Designing a nanobody against a DUF7674 domain-containing protein from Bacteroidota

Target, the DUF7674 domain-containing protein: MKQLKTWDNYDRSPNSVENSLIMSDLSEEMAKWVEEGDEIDARRLMDTIERYFHEGDLPLTSIIYTDFLVTIMEAKRETRELIKTMMGSETKKNYFKLFNFYRESDS

Starting nanobody, numbered sequentially along its chain: QVQLVETGGGLVQPGGSLRLSCAASGFRIGLYGLGWARQVPGKGLEWVSYIYALDYAYYQSSVKGRFTISRDNAKSTVYLQMNSLKPEDTAVYYCARLRRRRRRRRNIRGRFYWGQGTQVTVSS

Modelled complex:
């Protein structure tokens, strides 16, 4: 929960690499929440991610692509599929865009 | 096993150019953020540039407009083109990638994989 509140006010300063650390940590917490059955926190985070995609902030969306969505894509299959059921429409669009990129990079 | 190997450093006069290369192995570079940090002897590390998936790039304000980060996924290599070099750009330059598996909370150095570094010296 603290990480969600902190991330709601993410730092847009030139040192965006620290935001990557926070986003990567949130993706691991997301996976743990889902695996432990804590759907309340998991759904709240996914709602926040959906809002961020609607806002269209390029630095933030790039960090979410790189450090949140790719990490989820690499999670255990059952965890990943359950997280996908919690995604809003913009998050799903971005996830599948990255999934297609991931498949192409696999050749 | 993740490995990062930097090349391309050297001695150059102010106003000159160098191109650093980071050869990466053990992962697919197009799926990760990769970047460059630098360290002046006796001082801390500072981020210089970082490239994300889908090629968004971050630059420190002191190098923006002079440095360009890019990558070649087929060669598994990230580049830092450094133009209009100044004496204050003198440092050891390290290639870095974020470790995705969180360990116990550690300092910034422990949150990344690092190369061995390449010296850049800008001097008359």
């Amino acid at each position: 929960m603290k990480q969600l509140k902190t991330w709601d006010n993410y730092d847009r300063s030139p040192n965006s690499v620290e935001n990557s650390l926070i986003m990567s940590d949130l993706s691991e917490e997301m996976a743990k929440w889902v695996e432990e059955g804590d759907e309340i926190d998991a759904r709240r985070l996914m709602d926040t991610i959906e809002r961020y995609f609607h806002e269209g902030d390029l630095p933030l969306t790039s960090i979410i692509y790189t450090d949140f969505l790719v990490t989820i894509m690499e999670a255990k299959r059952e965890t990943r599929e359950l997280i996908k059921t919690m995604m809003g429409s913009e998050t799903k669009k971005n996830y599948f865009k990255l999934f297609n990129f991931y498949r192409e990079s696999d050749s | 096993q993740v490995q990062l190997v930097e090349t391309g450093g050297g001695l150059v006069q102010p106003g000159g150019s160098l191109r650093l290369s980071c050869a990466a192995s053990g992962f697919r570079i197009g799926l990760y953020g990769l970047g460059w940090a630098r360290q002046v002897p006796g001082k801390g590390l500072e981020w210089v540039s970082y490239i994300y998936a889908l090629d968004y790039a971050y630059y420190q304000s002191s190098v923006k407009g002079r440095f360009t980060i890019s990558r070649d996924n087929a060669k598994s290599t990230v580049y830092l083109q450094m133009n209009s070099l100044k004496p204050e750009d003198t440092a050891v330059y390290y290639c870095a990638r974020l470790r995705r598996r969180r360990r116990r909370r550690r300092n910034i150095r422990g949150r990344f994989y690092w190369g061995q570094g390449t010296q850049v010296t800008v001097s008359s």

All structures and binding outcomes here are computed predictions, not laboratory measurements.

Round 1 introduces R101N+R111A into the binder's CDR3, and the predicted verdict for binding is severe impairment. R111 had rested against target L21 and formed a salt bridge with target D25, while R101 only grazed target E28. The variant cannot be placed reliably on the target. Losing R111 is the likelier cause, though the substitutions are not tested separately. The starting design remains the current lead.

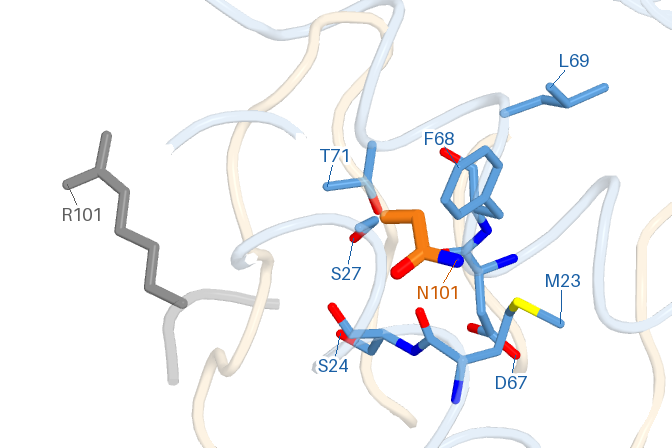
R101N, overlaid on the earlier pose near target S24, S27 and D67, with the old side chain gray, the new one orange and target residues blue. The close-ups each come from a single predicted structure, whose polar contacts are dashed; a bond that most other predictions lack is treated as absent in the text.

In round 2, with Y50N+Y58H in CDR2, the modelled hold on the target is essentially unchanged. The smaller N50 gives up most of the tyrosine's packing against target V17. Position 58 leaves target N15, and its histidine hydrogen bonds to target S16 and S62 and touches target I63. Loss and gain may cancel, and neither substitution is kept.

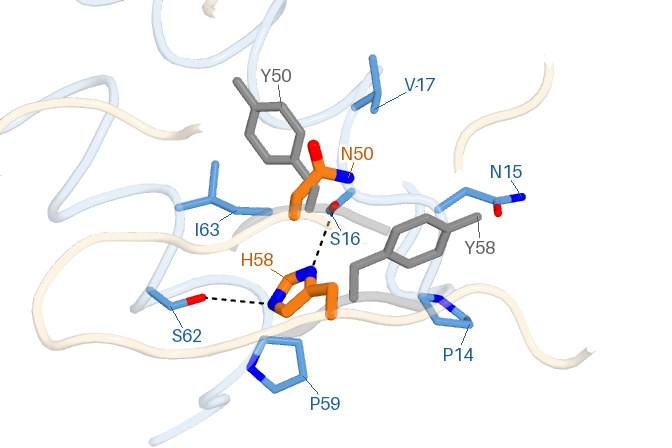
Y50N+Y58H beside target N15, S16, V17, S62 and I63.

With L98N+R100P in CDR3, the round 3 binder is expected to bind about as tightly as the current lead. N98 trades packing against target S20 and L21 for a hydrogen bond to target D67. Proline loses the arginine's contacts with target T66, V70 and E74. The binder shifts, however, and its R99 takes over the salt bridge to target E74, which may compensate. The current lead stands.

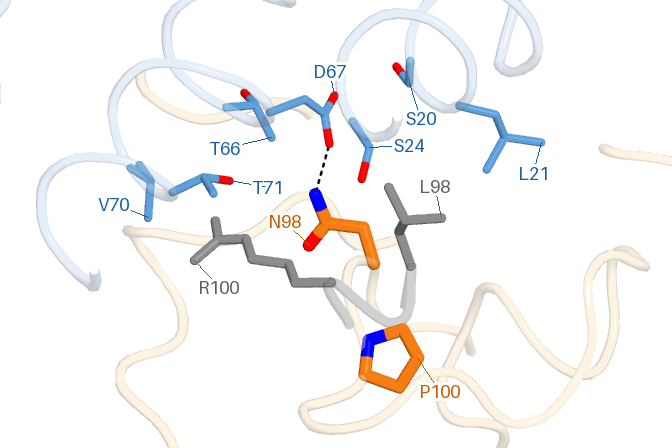
L98N+R100P near target S20, L21, T66, D67 and V70.

In the L31I+A53V variant of round 4, predicted recognition of the target is better. In CDR1, I31 keeps the leucine's contact with target Y102 but not with target F101. In CDR2, V53 retains the backbone hydrogen bond to target T66 and reaches target F101, as binder L54 now does too. The branched side chains plausibly fit this hydrophobic patch better as a pair. The variant becomes the current lead.

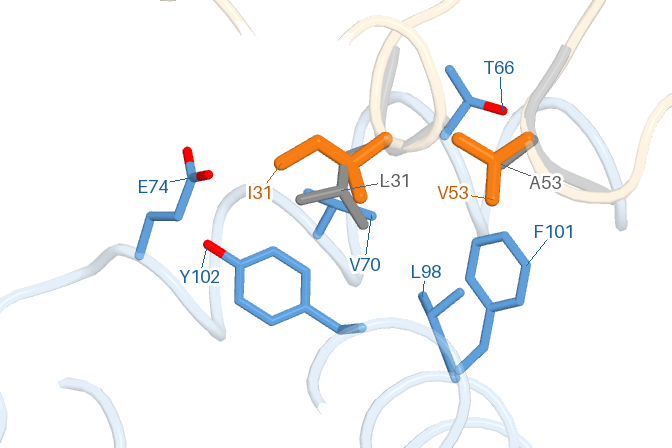
L31I+A53V with target T66, F101 and Y102.

If Y32H+R104E is introduced, as in round 5, the computed verdict is no appreciable change. Y32 in CDR1 only brushed target T66 and E74, and histidine still brushes T66. Position 104 in CDR3 has no lasting contact before or after, which probably explains why reversing its charge is tolerated. Neither substitution is carried forward.

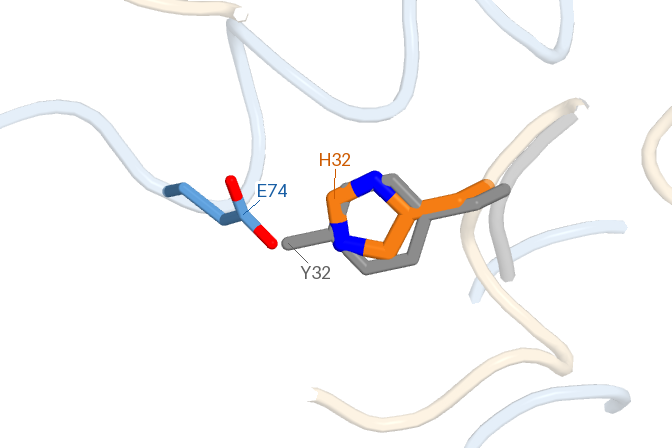
Y32H near target E74.

In round 6, with Y58W+R100H, the predicted hold loosens. W58 lies along target P14, N15 and S16 and hydrogen bonds to the P14 backbone. H100 bonds to target T71 but loses the arginine's contacts with target T66, V70 and E74. Binder L54, R102 and I108 also lose packing. These losses may outweigh the gains, which include a hydrogen bond from binder Y32 to target E74. The pair is dropped.

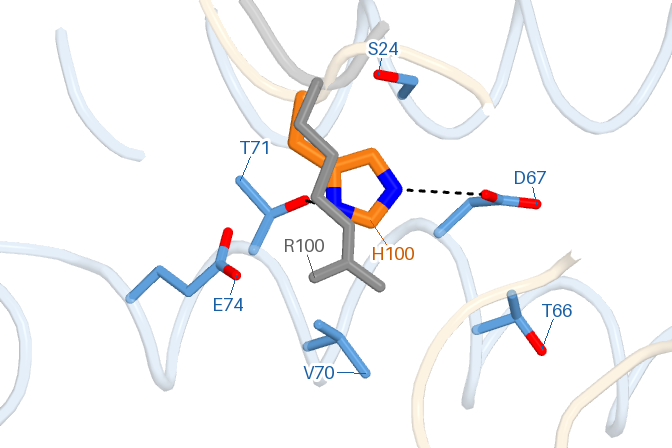
R100H among target T66, V70, T71 and E74.

With Y56L+I108W, the round 7 binder is expected to bind far less tightly. In CDR2, L56 still meets target L58 and S62 but lacks the tyrosine's packing against target P59 and its hydrogen bond to target N15. In CDR3, the bulky W108 scarcely reaches target L21, where isoleucine had packed. Either loss could matter, and the current lead is retained.

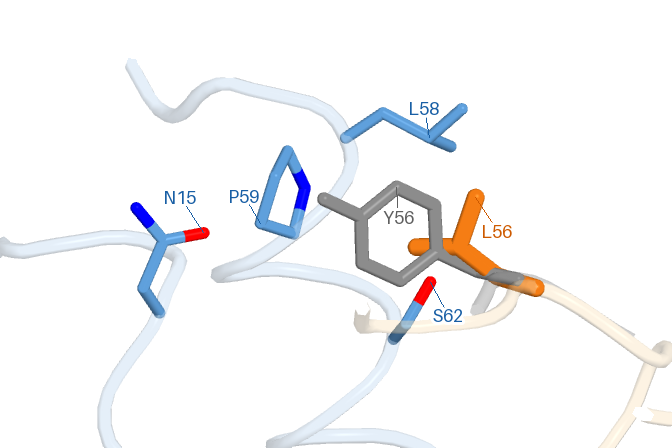
Y56L beside target N15, L58, P59 and S62.

Round 8 tries R101N+R111A again, now on the current lead, and predicted recognition is far poorer. A111 loses the salt bridge to target D25 and nearly all contact with target L21. A backbone hydrogen bond from N101 to target E28 and new framework contacts with target T6 and Y10 apparently cannot compensate. This suggests that position 111 needs a substantial side chain, and the variant is discarded.

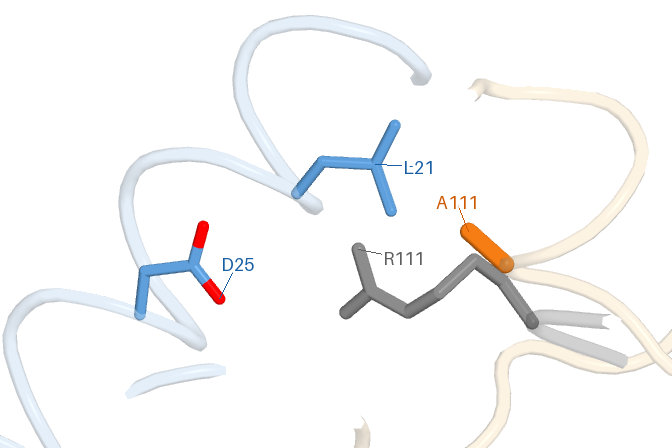
R111A with target L21 and D25.

For G33D+Y50F in round 9, the predicted verdict is severe impairment. G33 in CDR1 lay just within reach of target T66, and Y50 rested on target V17. No dependable complex emerges for the variant. Since position 50 tolerated asparagine earlier, suspicion falls on D33, which would add bulk and negative charge near the acidic target D67. Neither substitution is kept.

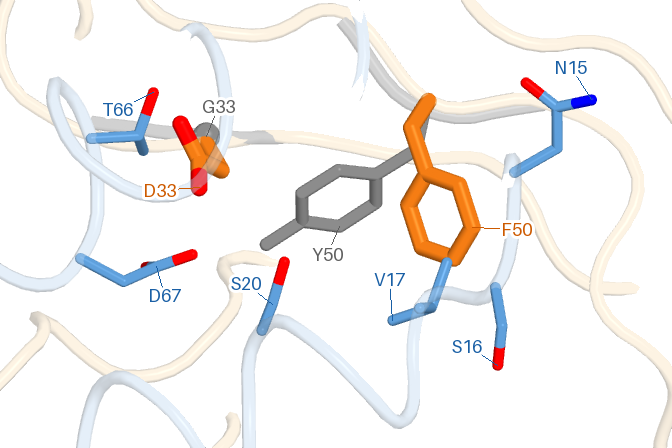
G33D+Y50F, overlaid on the earlier pose near target V17, T66 and D67.

In round 10, with L54F+R100K, the modelled hold tightens. L54 in CDR2 touched target Y65 and F101, and the larger phenylalanine ring extends that contact to target K97 and L98. Binder I31 also gains contact with target F101. K100 gives up the arginine's interactions and only skims target T66 and T71, so the hydrophobic packing of F54 is the likelier source of the gain. Both substitutions enter the current lead.

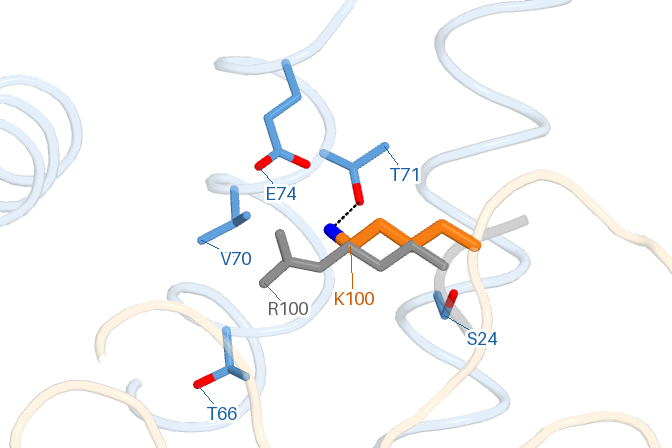
R100K near target T66, V70, T71 and E74.

With I108R+R111Y, the round 11 binder is expected to bind about as tightly. R108 exchanges packing against target L21 for a salt bridge to target E18. Y111 still covers target L21 but cannot form a salt bridge to target D25, which pairs with binder R102 instead. Arginine at 111 thus seems replaceable when both of its jobs are still done. The current lead is unchanged.

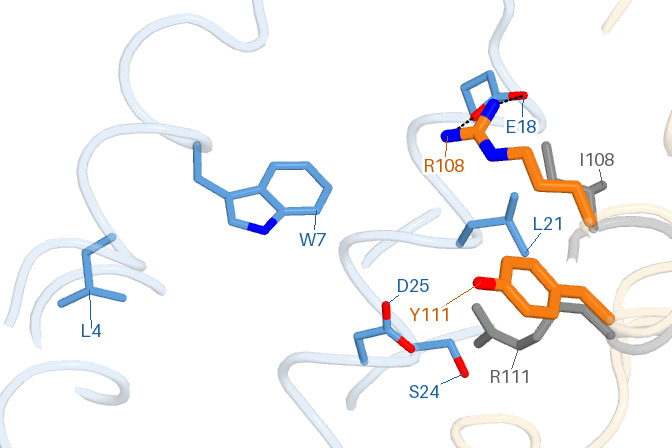
I108R+R111Y with target E18, L21 and D25.

In the I31N+R103Y variant of round 12, computed recognition is far poorer. I31 had nestled against target V70, F101 and Y102, whereas the polar asparagine retains only Y102. In CDR3, Y103 loses the arginine's salt bridges to target E28 and E29 and finds no stable partner. Reduced hydrophobic burial and lost charge pairing may both contribute, and the pair is set aside.

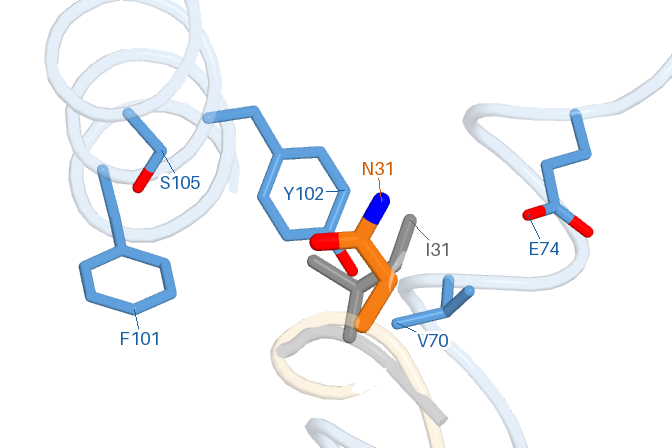
I31N beside target V70, F101 and Y102.

Round 13 introduces I31L+V53A, restoring the starting residues, and the predicted verdict is strong impairment. L31 touches target F101 and Y102 but misses target V70. A53 keeps its backbone hydrogen bond to target T66 but loses the valine's packing against target T66 and F101. Together with round 4, this suggests that side-chain shape matters here as well as hydrophobicity. I31 and V53 stay.

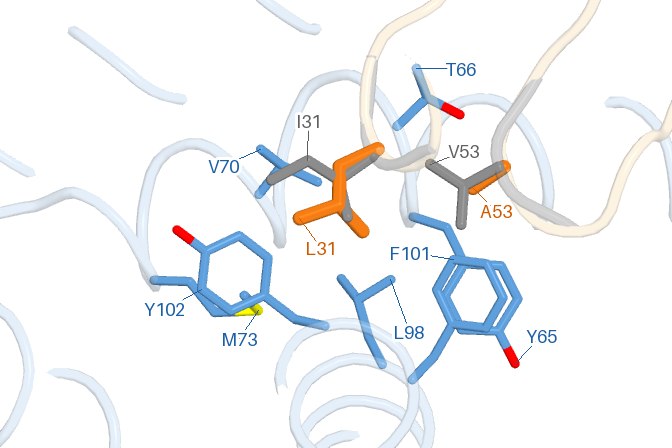
I31L+V53A among target T66, V70, F101 and Y102.

In round 14, with F54Y+Y56H+R111K, the predicted hold loosens greatly. K111 preserves the arginine's contacts, but Y54 keeps only target Y65, and H56 largely withdraws from target L58, P59 and S62. The binder shifts, and its F112 leaves target V17. The CDR2 substitutions look responsible, perhaps because the added hydroxyl at 54 suits the hydrophobic site poorly and the smaller ring at 56 covers less surface. None is adopted.

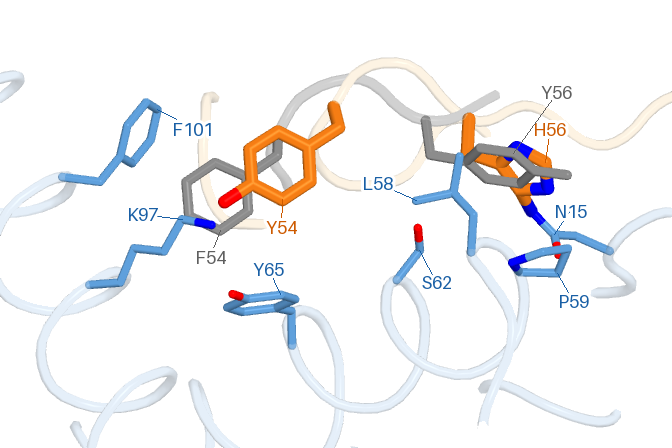
F54Y+Y56H near target L58, P59, S62, Y65, K97 and F101.

With Y52L+F54V+F112Y, the round 15 binder is expected to bind far less tightly. Y52 in CDR2 had hydrogen bonded to target S20 while lying against target S62, I63 and T66. F54 had filled the site by target Y65 and F101, and F112 in CDR3 had covered target V17 and L21. With all these rings altered and no reliable binding arrangement, the loss cannot be apportioned. The current lead stands.

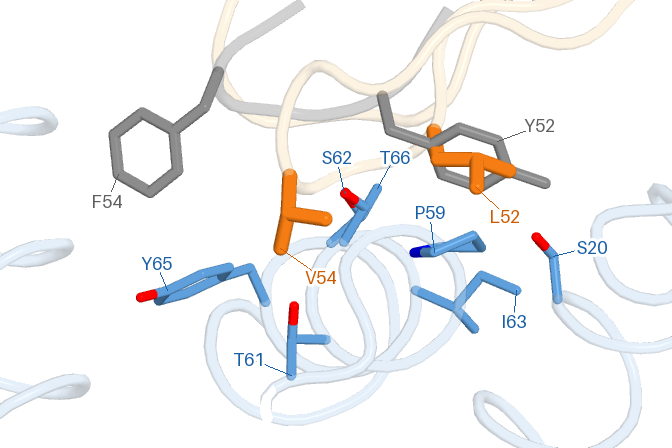
Y52L+F54V, overlaid on the earlier pose near target S20, S62, I63, Y65 and T66.

In the Y52N+Y58T variant of round 16, predicted recognition is far poorer. The substitutions remove the ring between target S20 and T66 and the ring against target N15 and S16, leaving the binder's placement uncertain. Position 58 accepted histidine earlier, so the stronger suspect is N52, probably too short to span the tyrosine's site. The variant is not kept.

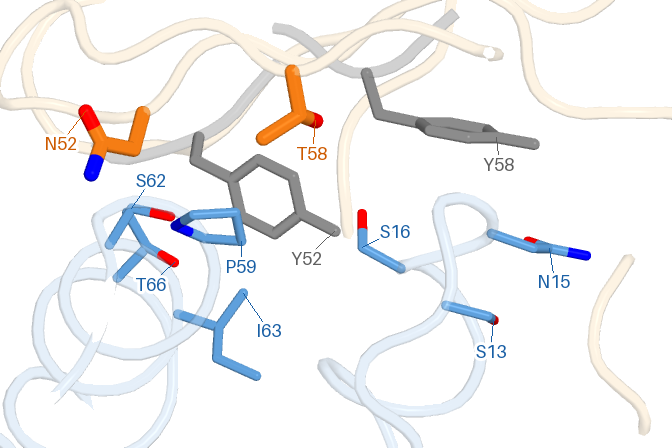
Y52N+Y58T with target N15, S16, S62, I63 and T66.

If R28K+Y58W+R101G is introduced, as in round 17, the computed verdict is improvement. K28 in CDR1 loses a hydrogen bond to the backbone of target Y102 but keeps its packing there and its salt bridge to target D106. W58 rests on target S16 and releases target N15. G101 forms a backbone hydrogen bond to target E28, possibly helped by glycine's flexibility. The contacts do not single out a cause, and the whole set enters the current lead.

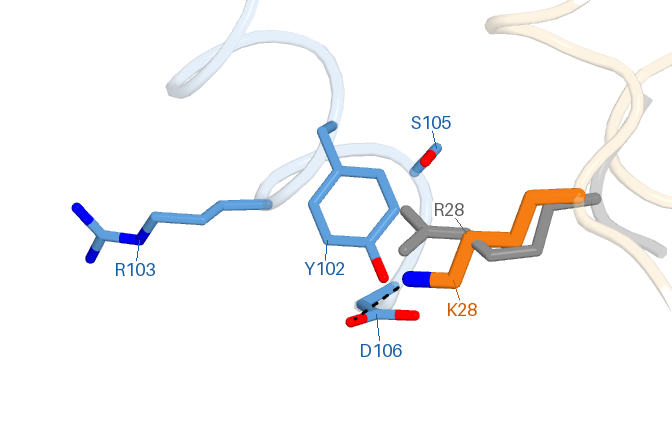
R28K beside target Y102 and D106.

In round 18, with Y52S+R103Y, the modelled hold loosens sharply. Binder R103 has no persistent contact in the current lead, whereas Y52 engages target S20, S62, I63 and T66. The variant yields no trustworthy complex, most likely because serine offers a hydroxyl without the ring that positions it and supplies the packing. Both substitutions are dropped.

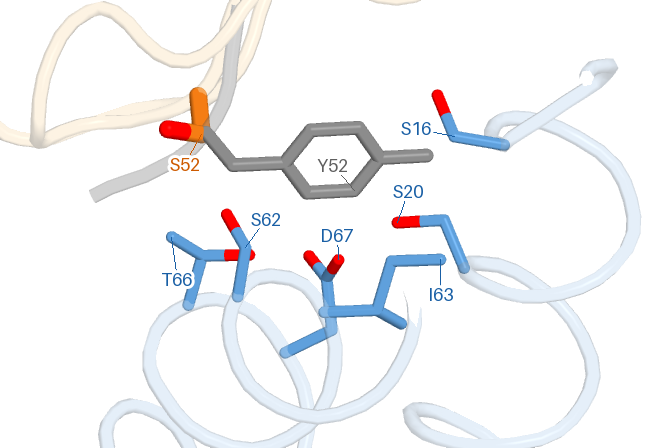
Y52S among target S20, S62, I63 and T66.

With Y56L+G101Y+R111W, the round 19 binder is expected to bind far less tightly. L56 keeps the tyrosine's packing partners, and Y101 keeps the backbone bond to target E28. W111 covers target L21 but loses the salt bridge to target D25, this time with no replacement. That may contribute, although the contacts do not fully explain so large a drop. The variant is set aside.

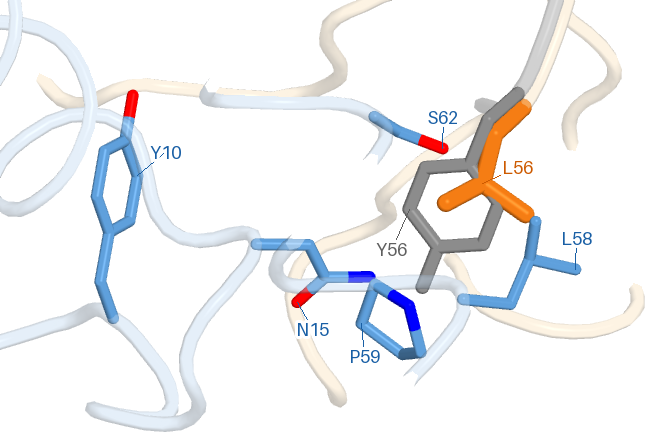
Y56L near target L58, P59 and S62.

The best design overall is the round 17 lead, which carries R28K+L31I+A53V+L54F+Y58W+R100K+R101G and is predicted to bind far better than the starting nanobody.

Final sequence: QVQLVETGGGLVQPGGSLRLSCAASGFKIGIYGLGWARQVPGKGLEWVSYIYVFDYAWYQSSVKGRFTISRDNAKSTVYLQMNSLKPEDTAVYYCARLRKGRRRRRNIRGRFYWGQGTQVTVSS

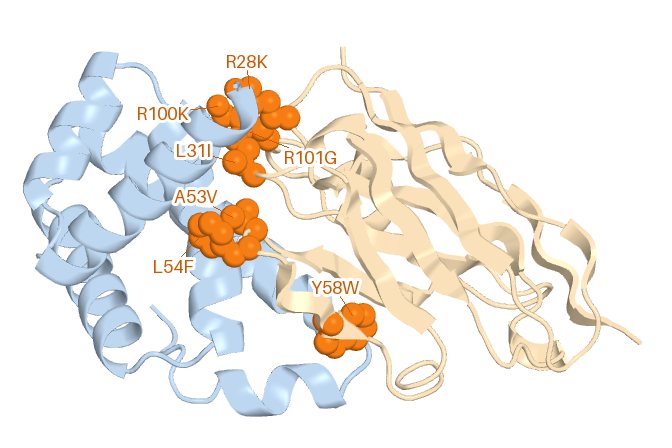
The final complex, with the target pale blue, the binder pale orange and side chains that differ from the start as orange spheres.

The predictions favor a binder built around closely fitted aromatic and hydrophobic side chains in CDR1 and CDR2. Tyrosine at 52 links target S20 to target S62, I63 and T66, and tyrosine at 56 covers target L58 and P59. Isoleucine at 31, valine at 53 and phenylalanine at 54 together fit the surface formed by target Y65, T66, V70, L98, F101 and Y102. Binder W47, Y50, L98 and F112 cover target V17 and L21.

Around this core, the predictions favor positive side chains facing the target's acids: binder K28 at target D106, K100 at target E74 in the final model, and R111 at target D25, where its long chain also covers target L21. Positions 58 and 100 accept some variation, depending on the accompanying substitutions. The changes to avoid, each seen only in combination with others, are replacing the tyrosine at 52 or 56, adding polarity at 31 or 54, shrinking 53 or 54, placing an acid at 33, and removing the charge at 111 without giving target D25 another partner.